# Side-chain swaps in a minibinder against a Glomeromycetes BTB domain-containing protein

Target, a BTB domain-containing protein from Glomeromycetes: MTTTTTTTTTTQFLPLDQFVPDLQNVDFQGHLQLIDGIPINYILEKLHNLGPSYYNDKSTADTELHIKGYNKNPFFVHKEYLILQSNFFQKVFKNLTSGDVVTIGLPFPQNFEPILEYLYDGNDDKLYESLDADNYKKIWENVKYLGLGVKAVAVCEAFQEYSET

Starting binder: MRRTLTIRLTSDGIHIDIDGGYSENTRRRAAFLERLARAAAADNDADEELLIRLLAFFARRLGFTEISISEENEDEIVWKLRQ

The two are predicted to dock like this:
Amino acid sequence: MTTTTTTTTTTQFLPLDQFVPDLQNVDFQGHLQLIDGIPINYILEKLHNLGPSYYNDKSTADTELHIKGYNKNPFFVHKEYLILQSNFFQKVFKNLTSGDVVTIGLPFPQNFEPILEYLYDGNDDKLYESLDADNYKKIWENVKYLGLGVKAVAVCEAFQEYSET
Amino acid sequence: MRRTLTIRLTSDGIHIDIDGGYSENTRRRAAFLERLARAAAADNDADEELLIRLLAFFARRLGFTEISISEENEDEIVWKLRQ
Repeated sequence: MTTTTTTTTTTQFLPLDQFVPDLQNVDFQGHLQLIDGIPINYILEKLHNLGPSYYNDKSTADTELHIKGYNKNPFFVHKEYLILQSNFFQKVFKNLTSGDVVTIGLPFPQNFEPILEYLYDGNDDKLYESLDADNYKKIWENVKYLGLGVKAVAVCEAFQEYSET
Repeated sequence: MRRTLTIRLTSDGIHIDIDGGYSENTRRRAAFLERLARAAAADNDADEELLIRLLAFFARRLGFTEISISEENEDEIVWKLRQ
């Protein structure tokens, strides 16, 4: 006896055609915004909830990231955490299917890791606590270079305001 | 060329499958998306439509042209992804 499984396939050109990611128009200014009809804060919340368990995890990472001039390379990263929060990484990783090993330069290579941790956990307080009088301008320059949103910039601004007493 | 990312909704969770024609790097990224989907679905305020849109967004960036969604004992739905 032959058992026949009938699968009915419905092909749709529905709202998913409108899910063209327009990352070049994504505004990281800290205001509510949408990517393909999805609130970016929803996406980031899900990523950040998982982020600490995936941070620098070689077994799940898709990219080996080297910072030129940094002496503790590499970082094992997930492009999804980078491209949605950084204009610089959006340009670097234009296609998620490419790149196993990437080397980038930064204004201050030794001040990268607090920023990478922030991209994974979204923890403003943790980023703020990583700042001190010696490093905050360097981290701020890296934040601007990487094109992070207004929340990361605001953390650096808050530290500057506090330290100007 | 047709490149399909298959999403199976089962009683023990969400499974993401791709056939054997893809690179190891693509398979690793699909496995990450599976973990992400499962974590998102476990959220008490999970929204199935937003989850599917999230998966479609990443599938497109991984170079897939469509997603196939099926539940156990239910018909398959195929959504074409804009390139």

All structures here are computed models, and the binding outcomes drawn from them are predictions, not measurements.

## Trial 1: D43T

The binder's loop residue Asp43 forms a salt bridge with target Lys46 but sits near the like-charged target Glu45. With threonine there, the design ranks about the same, so the starting binder remains the current lead. Thr43 hydrogen-bonds to Lys46, and losing an attraction along with a repulsion may even out.

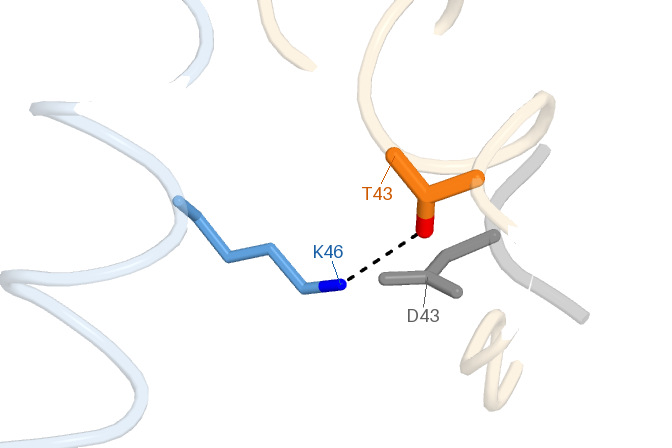
D43T beside target Lys46, with the old side chain in gray, the new one in orange and the target in blue. Here and below, any dashes link polar atoms that lie close in one sampled model; the text goes by what most predictions agree on, which may be fewer bonds.

## Trial 2: L54M and F58K

In the binder's second helix, Leu54 packs on target Ile43, and Phe58 on target Glu80 and Leu84. The pair ranks worse and is dropped. The variant has no reliable pose. Replacing an aromatic ring with a charge could be costly, but this trial cannot separate the swaps.

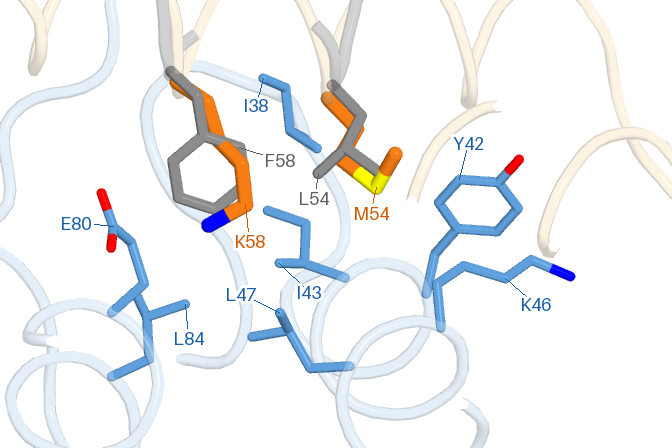
L54M and F58K near target Ile43, Glu80 and Leu84.

## Trial 3: L36D

Leu36, in the binder's first helix, rests against target Lys46, Leu47 and Leu50. Aspartate brings a predicted loss, and the model cannot place the binder with confidence. Despite the nearby lysine, this patch probably needs a hydrophobic side chain to cover its two leucines.

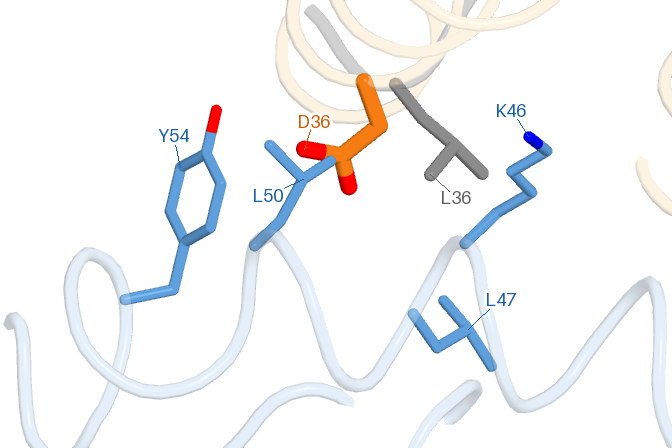
L36D laid onto the earlier pose, with target Lys46, Leu47 and Leu50.

## Trial 4: D75E and K80R

Binder Asp75 grazes target Thr8. Binder Lys80 packs on target Thr11 and Phe13 and makes a backbone hydrogen bond with Gln12. The ranking hardly moves, and neither swap is kept. Glu75 has no consistent contact and Arg80 only brushes Gln12, suggesting that the old loop contacts contribute little.

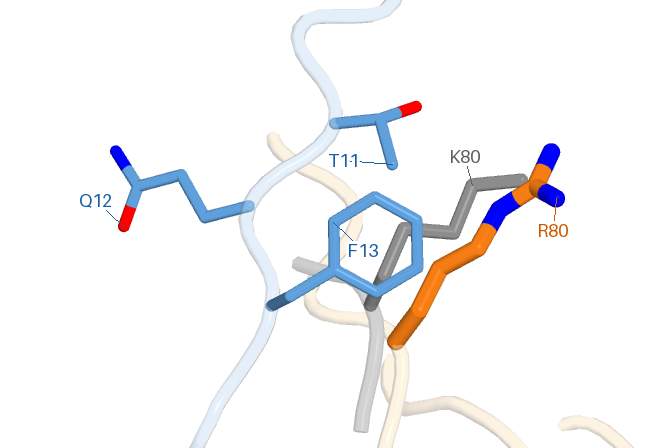
K80R near target Thr11, Gln12 and Phe13.

## Trial 5: L33D and E76A

Leu33, in the binder's first helix, just reaches target Glu80. The binder's loop residue Glu76 hydrogen-bonds to target Thr9 and, through its backbone, to Thr8 and Thr10. This variant ranks worse, with no dependable pose. Asp33 might repel Glu80, or alanine might weaken the loop's hold; either swap could be responsible.

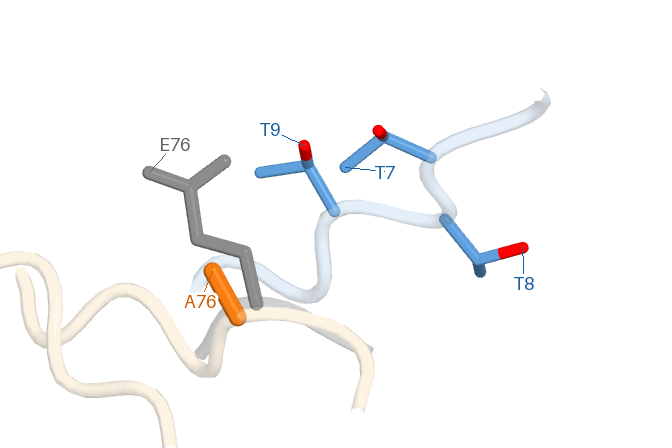
E76A laid onto the earlier pose, with target Thr7, Thr8 and Thr9.

## Trial 6: R35Y and L36N

Binder Arg35 lies against target Tyr54, while neighboring Leu36 covers target Lys46, Leu47 and Leu50. The result is a predicted loss and an uncertain pose. Together with L36D, this suggests that position 36 dislikes polar side chains, charged or not, although Tyr35 may share the blame.

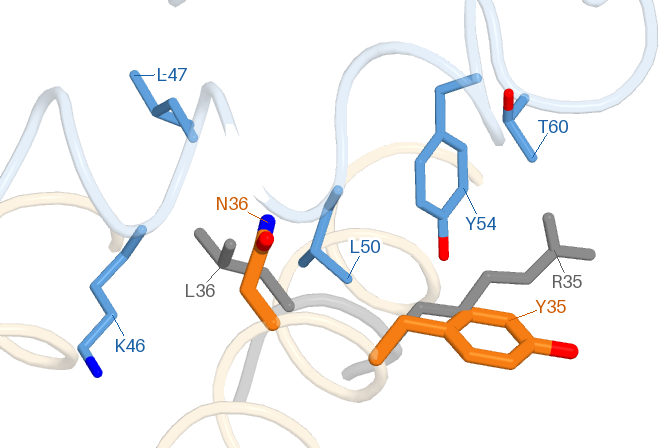
R35Y and L36N near target Lys46, Leu47, Leu50 and Tyr54.

## Trial 7: L54M

This time only binder Leu54, which contacts target Ile43, changes. The design ranks better and becomes the current lead. Met54 reaches both Tyr42 and Ile43 on the target, plausibly because its longer, flexible chain fits the helix surface more closely.

The pose also shifts. Binder Thr65 and Ile67 gain backbone hydrogen bonds to target Leu16 and Leu14, while binder Asn25 loses its bond to target Asp100. In hindsight, F58K is the likely problem in trial 2.

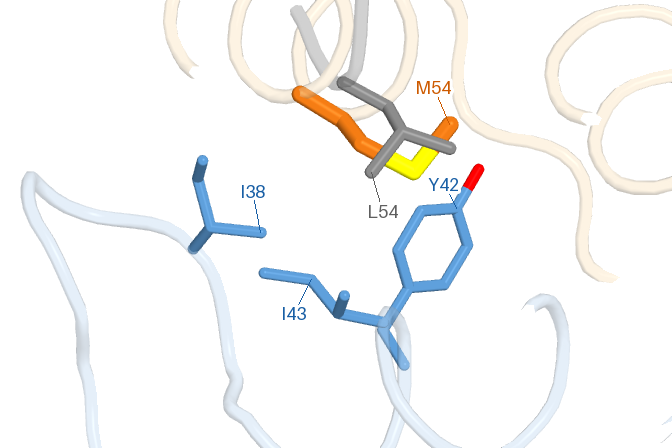
L54M with target Ile38, Tyr42 and Ile43.

## Trial 8: F32I

Phe32, in the binder's first helix, nestles among target Leu47, Tyr54 and Tyr81. Isoleucine ranks worse, leaving the binder without a well-defined placement. Hydrophobicity alone seems insufficient: a short, branched side chain probably cannot match the ring's reach between two tyrosines.

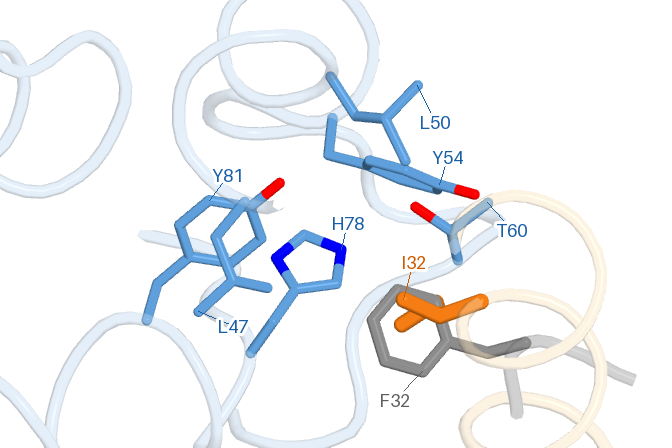
F32I among target Leu47, Tyr54 and Tyr81.

## Trial 9: D19E and R53Y

The binder's loop residue Asp19 has no lasting target contact, and Arg53, in its second helix, packs on target Ile38. The pair yields a predicted gain, and both swaps join the current lead.

Glu19 still makes no regular contact, whereas Tyr53 settles on target Pro39. Binder Phe57 also repacks, gaining target Val20, Ile38 and Ile43 while leaving Pro21 and Ile35. Aromatic rings often stack well on proline, making Tyr53 the likelier contributor, but neither swap is tested alone.

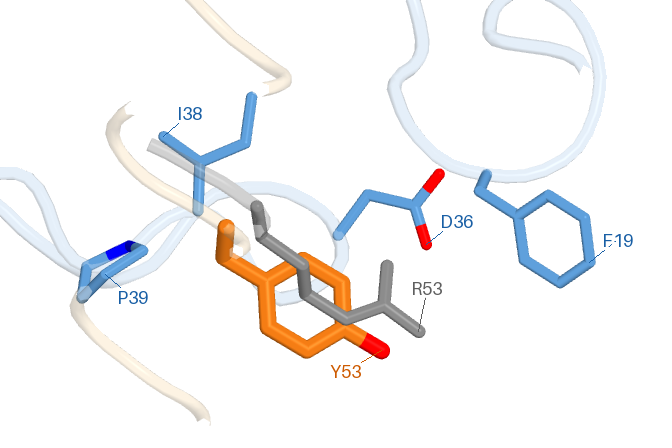
R53Y near target Ile38 and Pro39.

## Trial 10: R29A and L51H

Arg29, in the binder's first helix, forms a salt bridge with target Glu80, packs on Asp62 and hydrogen-bonds to the Thr60 backbone. Binder Leu51 has only glancing contact with target Tyr42. The design ranks far worse, and no convincing pose emerges. Alanine removes the positive charge facing an acidic patch, though histidine might also disturb the binder's own packing.

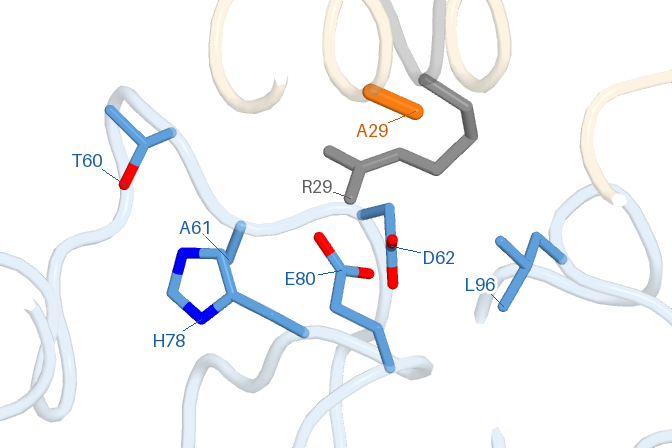
R29A with target Thr60, Asp62 and Glu80.

## Trial 11: G63F

Gly63, in the loop after the binder's second helix, lightly touches target Thr97. Phenylalanine causes a large predicted loss. The ring finds target Asn95, but the pose moves, separating binder Phe32 from target Leu47, Met54 from target Tyr42, and Phe57 from target Leu23. The loop may need glycine's small size or backbone freedom, and new contacts elsewhere apparently do not compensate.

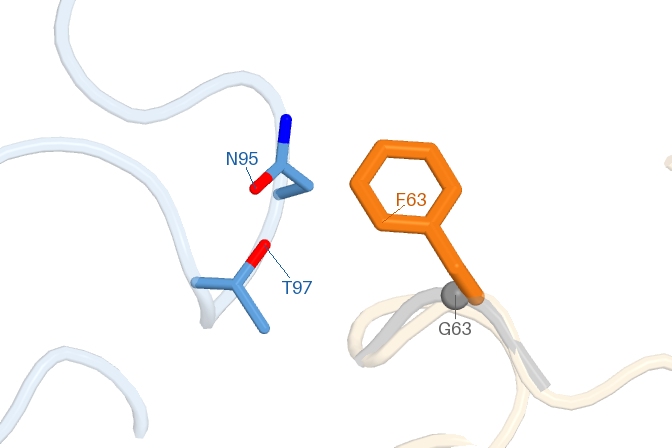
G63F with target Asn95 and Thr97, the old binder laid onto the new pose.

## Trial 12: L50W

Leu50, in the binder's second helix, sits on target Pro39 and Tyr42. With tryptophan the design ranks worse. Trp50 contacts target Ile38 and Tyr42 in a shifted pose, where binder Met54 loses target Lys46 and binder Phe57 loses Ile38. The bulky ring seems to displace its neighbors.

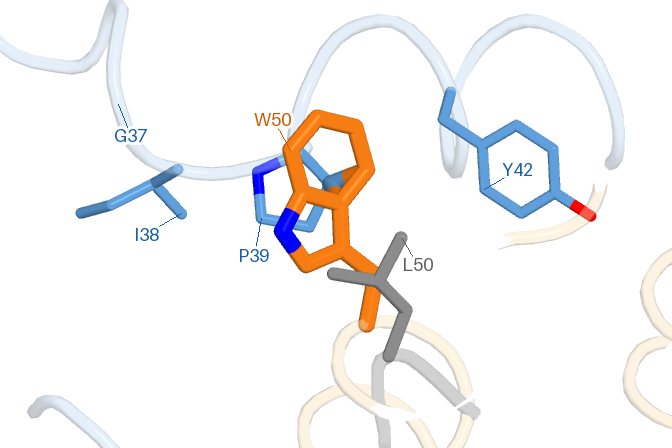
L50W near target Ile38, Pro39 and Tyr42.

## Trial 13: R29K

Binder Arg29 contacts the target's Thr60 backbone and Asp62, with a salt bridge to Glu80. Lysine delivers a predicted gain and is carried into the current lead. Lys29 gives up the backbone bond but forms salt bridges with both Asp62 and Glu80. Its compact charged tip may fit better between the two acids, consistent with the loss in the variant containing Ala29.

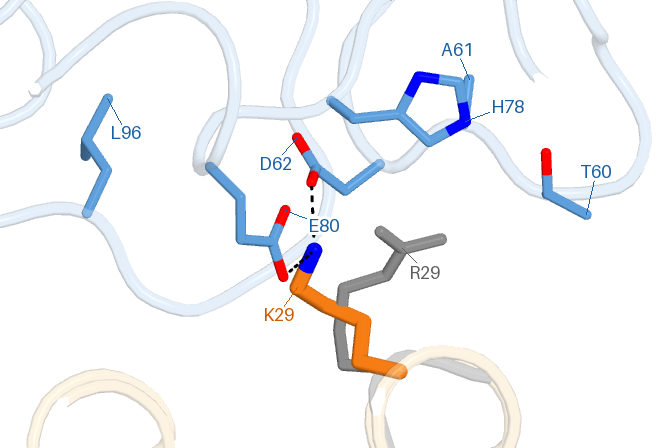
R29K with target Thr60, Asp62 and Glu80.

## Trial 14: F58Y

Binder Phe58 now packs against target Ile43, Leu47 and Glu80. Adding a hydroxyl makes the design rank far worse. Tyr58 keeps Ile43 and Glu80 but trades Leu47 for target Leu96. The pose shifts, and binder Asp45 loses its salt bridge to target Lys46. As the Lys58 variant also suggests, this site probably has little tolerance for a polar tip.

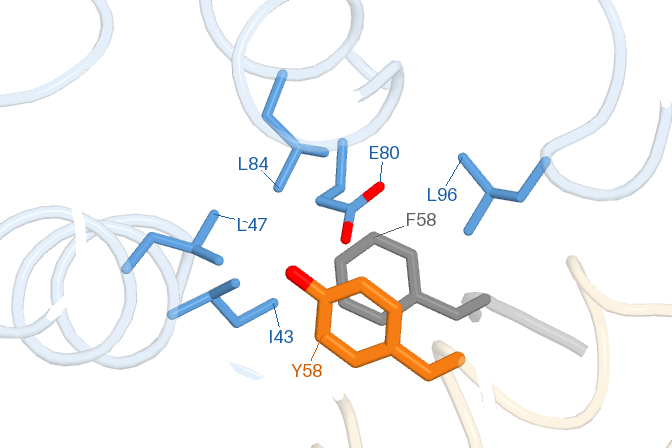
F58Y among target Ile43, Leu47, Glu80 and Leu96.

## Trial 15: I77M

The binder's loop residue Ile77 makes no persistent target contact. Methionine brings neither a predicted gain nor a loss and is not kept. Met77 merely skims target Thr4, presumably too little to matter.

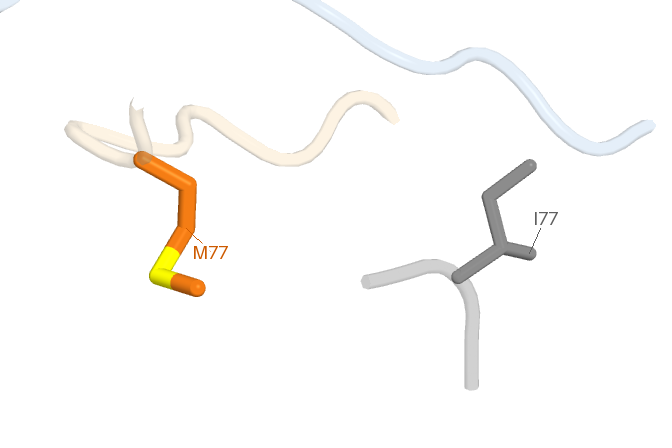
I77M, with the old binder laid onto the new pose and no target residue close enough to draw.

## Trial 16: E74D

Binder Glu74, in the same loop, brushes target Thr5, Thr6 and Thr7. The swap leaves the ranking essentially unchanged, and the current lead stands. The shorter Asp74 loses those faint contacts, so they probably add little.

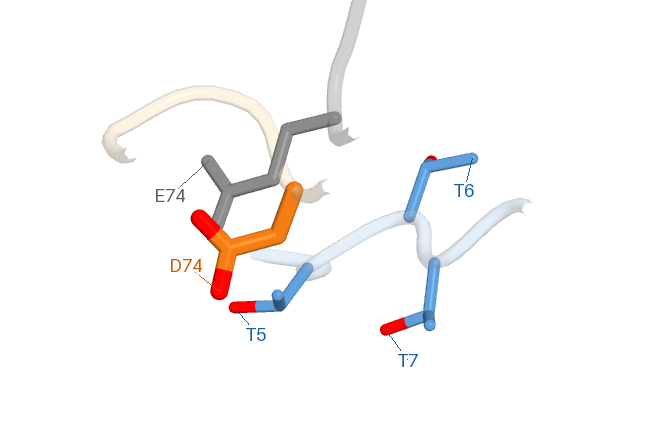
E74D near target Thr5, Thr6 and Thr7.

## Trial 17: E71K

Glu71, in the binder's third strand, shares a backbone hydrogen bond with target Thr10. Reversing its charge ranks about level with the current lead, so Glu71 stays. Lys71 has no stable contact, and the pose shifts: binder Thr65 loses its bond to target Leu16, while binder Phe57 gains target Ile35 and Asp36. These changes may offset one another.

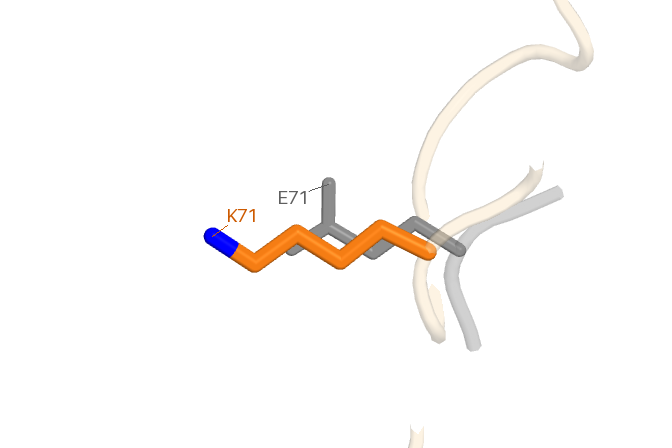
E71K, with the old binder laid onto the new pose and no target residue within drawing range.

## Trial 18: D75N

The binder's loop residue Asp75 makes only passing contact with target Thr6. Asparagine ranks better and is kept. Asn75 has no steady partner, so its contacts do not explain the result. Elsewhere, binder Lys29 gains packing on target Glu80 and binder Tyr53 on target Leu23, while binder Arg60 and Arg61 lose contacts.

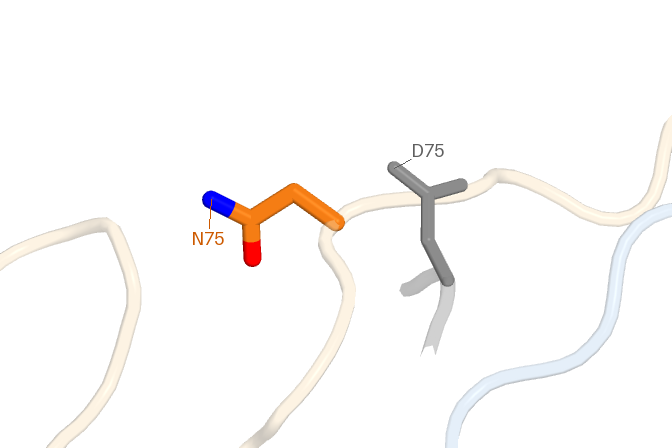
D75N, with the old binder laid onto the new pose and no target residue near enough to show.

## What the predictions favor against this target

The best design carries D19E, R29K, R53Y, L54M and D75N. It ranks far better than the start, and its interface is modeled with confidence.

Final binder: MRRTLTIRLTSDGIHIDIEGGYSENTRRKAAFLERLARAAAADNDADEELLIYMLAFFARRLGFTEISISEENENEIVWKLRQ

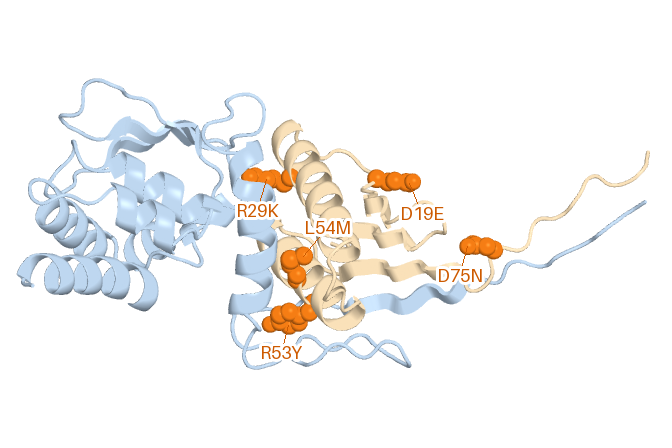
The final complex, with the target in pale blue, the binder in pale orange and the changed side chains as orange spheres.

The predictions favor two binder helices covering a largely hydrophobic surface. On the first, keep the aromatic Phe32 against target Leu47, Tyr54 and Tyr81, and the nonpolar Leu36 against target Leu47 and Leu50. On the second, the preferred set is a moderately sized Leu50 at target Pro39 and Tyr42, a flexible Met54 at target Tyr42 and Ile43, and Phe58 at target Ile43 and Leu47. Binder Tyr53 and Phe57 extend this coverage, though neither is tested alone.

The clearest charge preference is for lysine at binder position 29, between target Asp62 and Glu80. At binder position 43, either a salt bridge or a hydrogen bond to target Lys46 serves. Binder residues 65 to 68 add backbone pairing and packing along target Phe13, Leu14 and Leu16, while contacts with the target's threonine-rich tail appear less dependable.

The models argue against polar groups at binder positions 36 and 58, shrinking Phe32 to isoleucine, removing the charge at 29, and bulky rings at 50 or 63.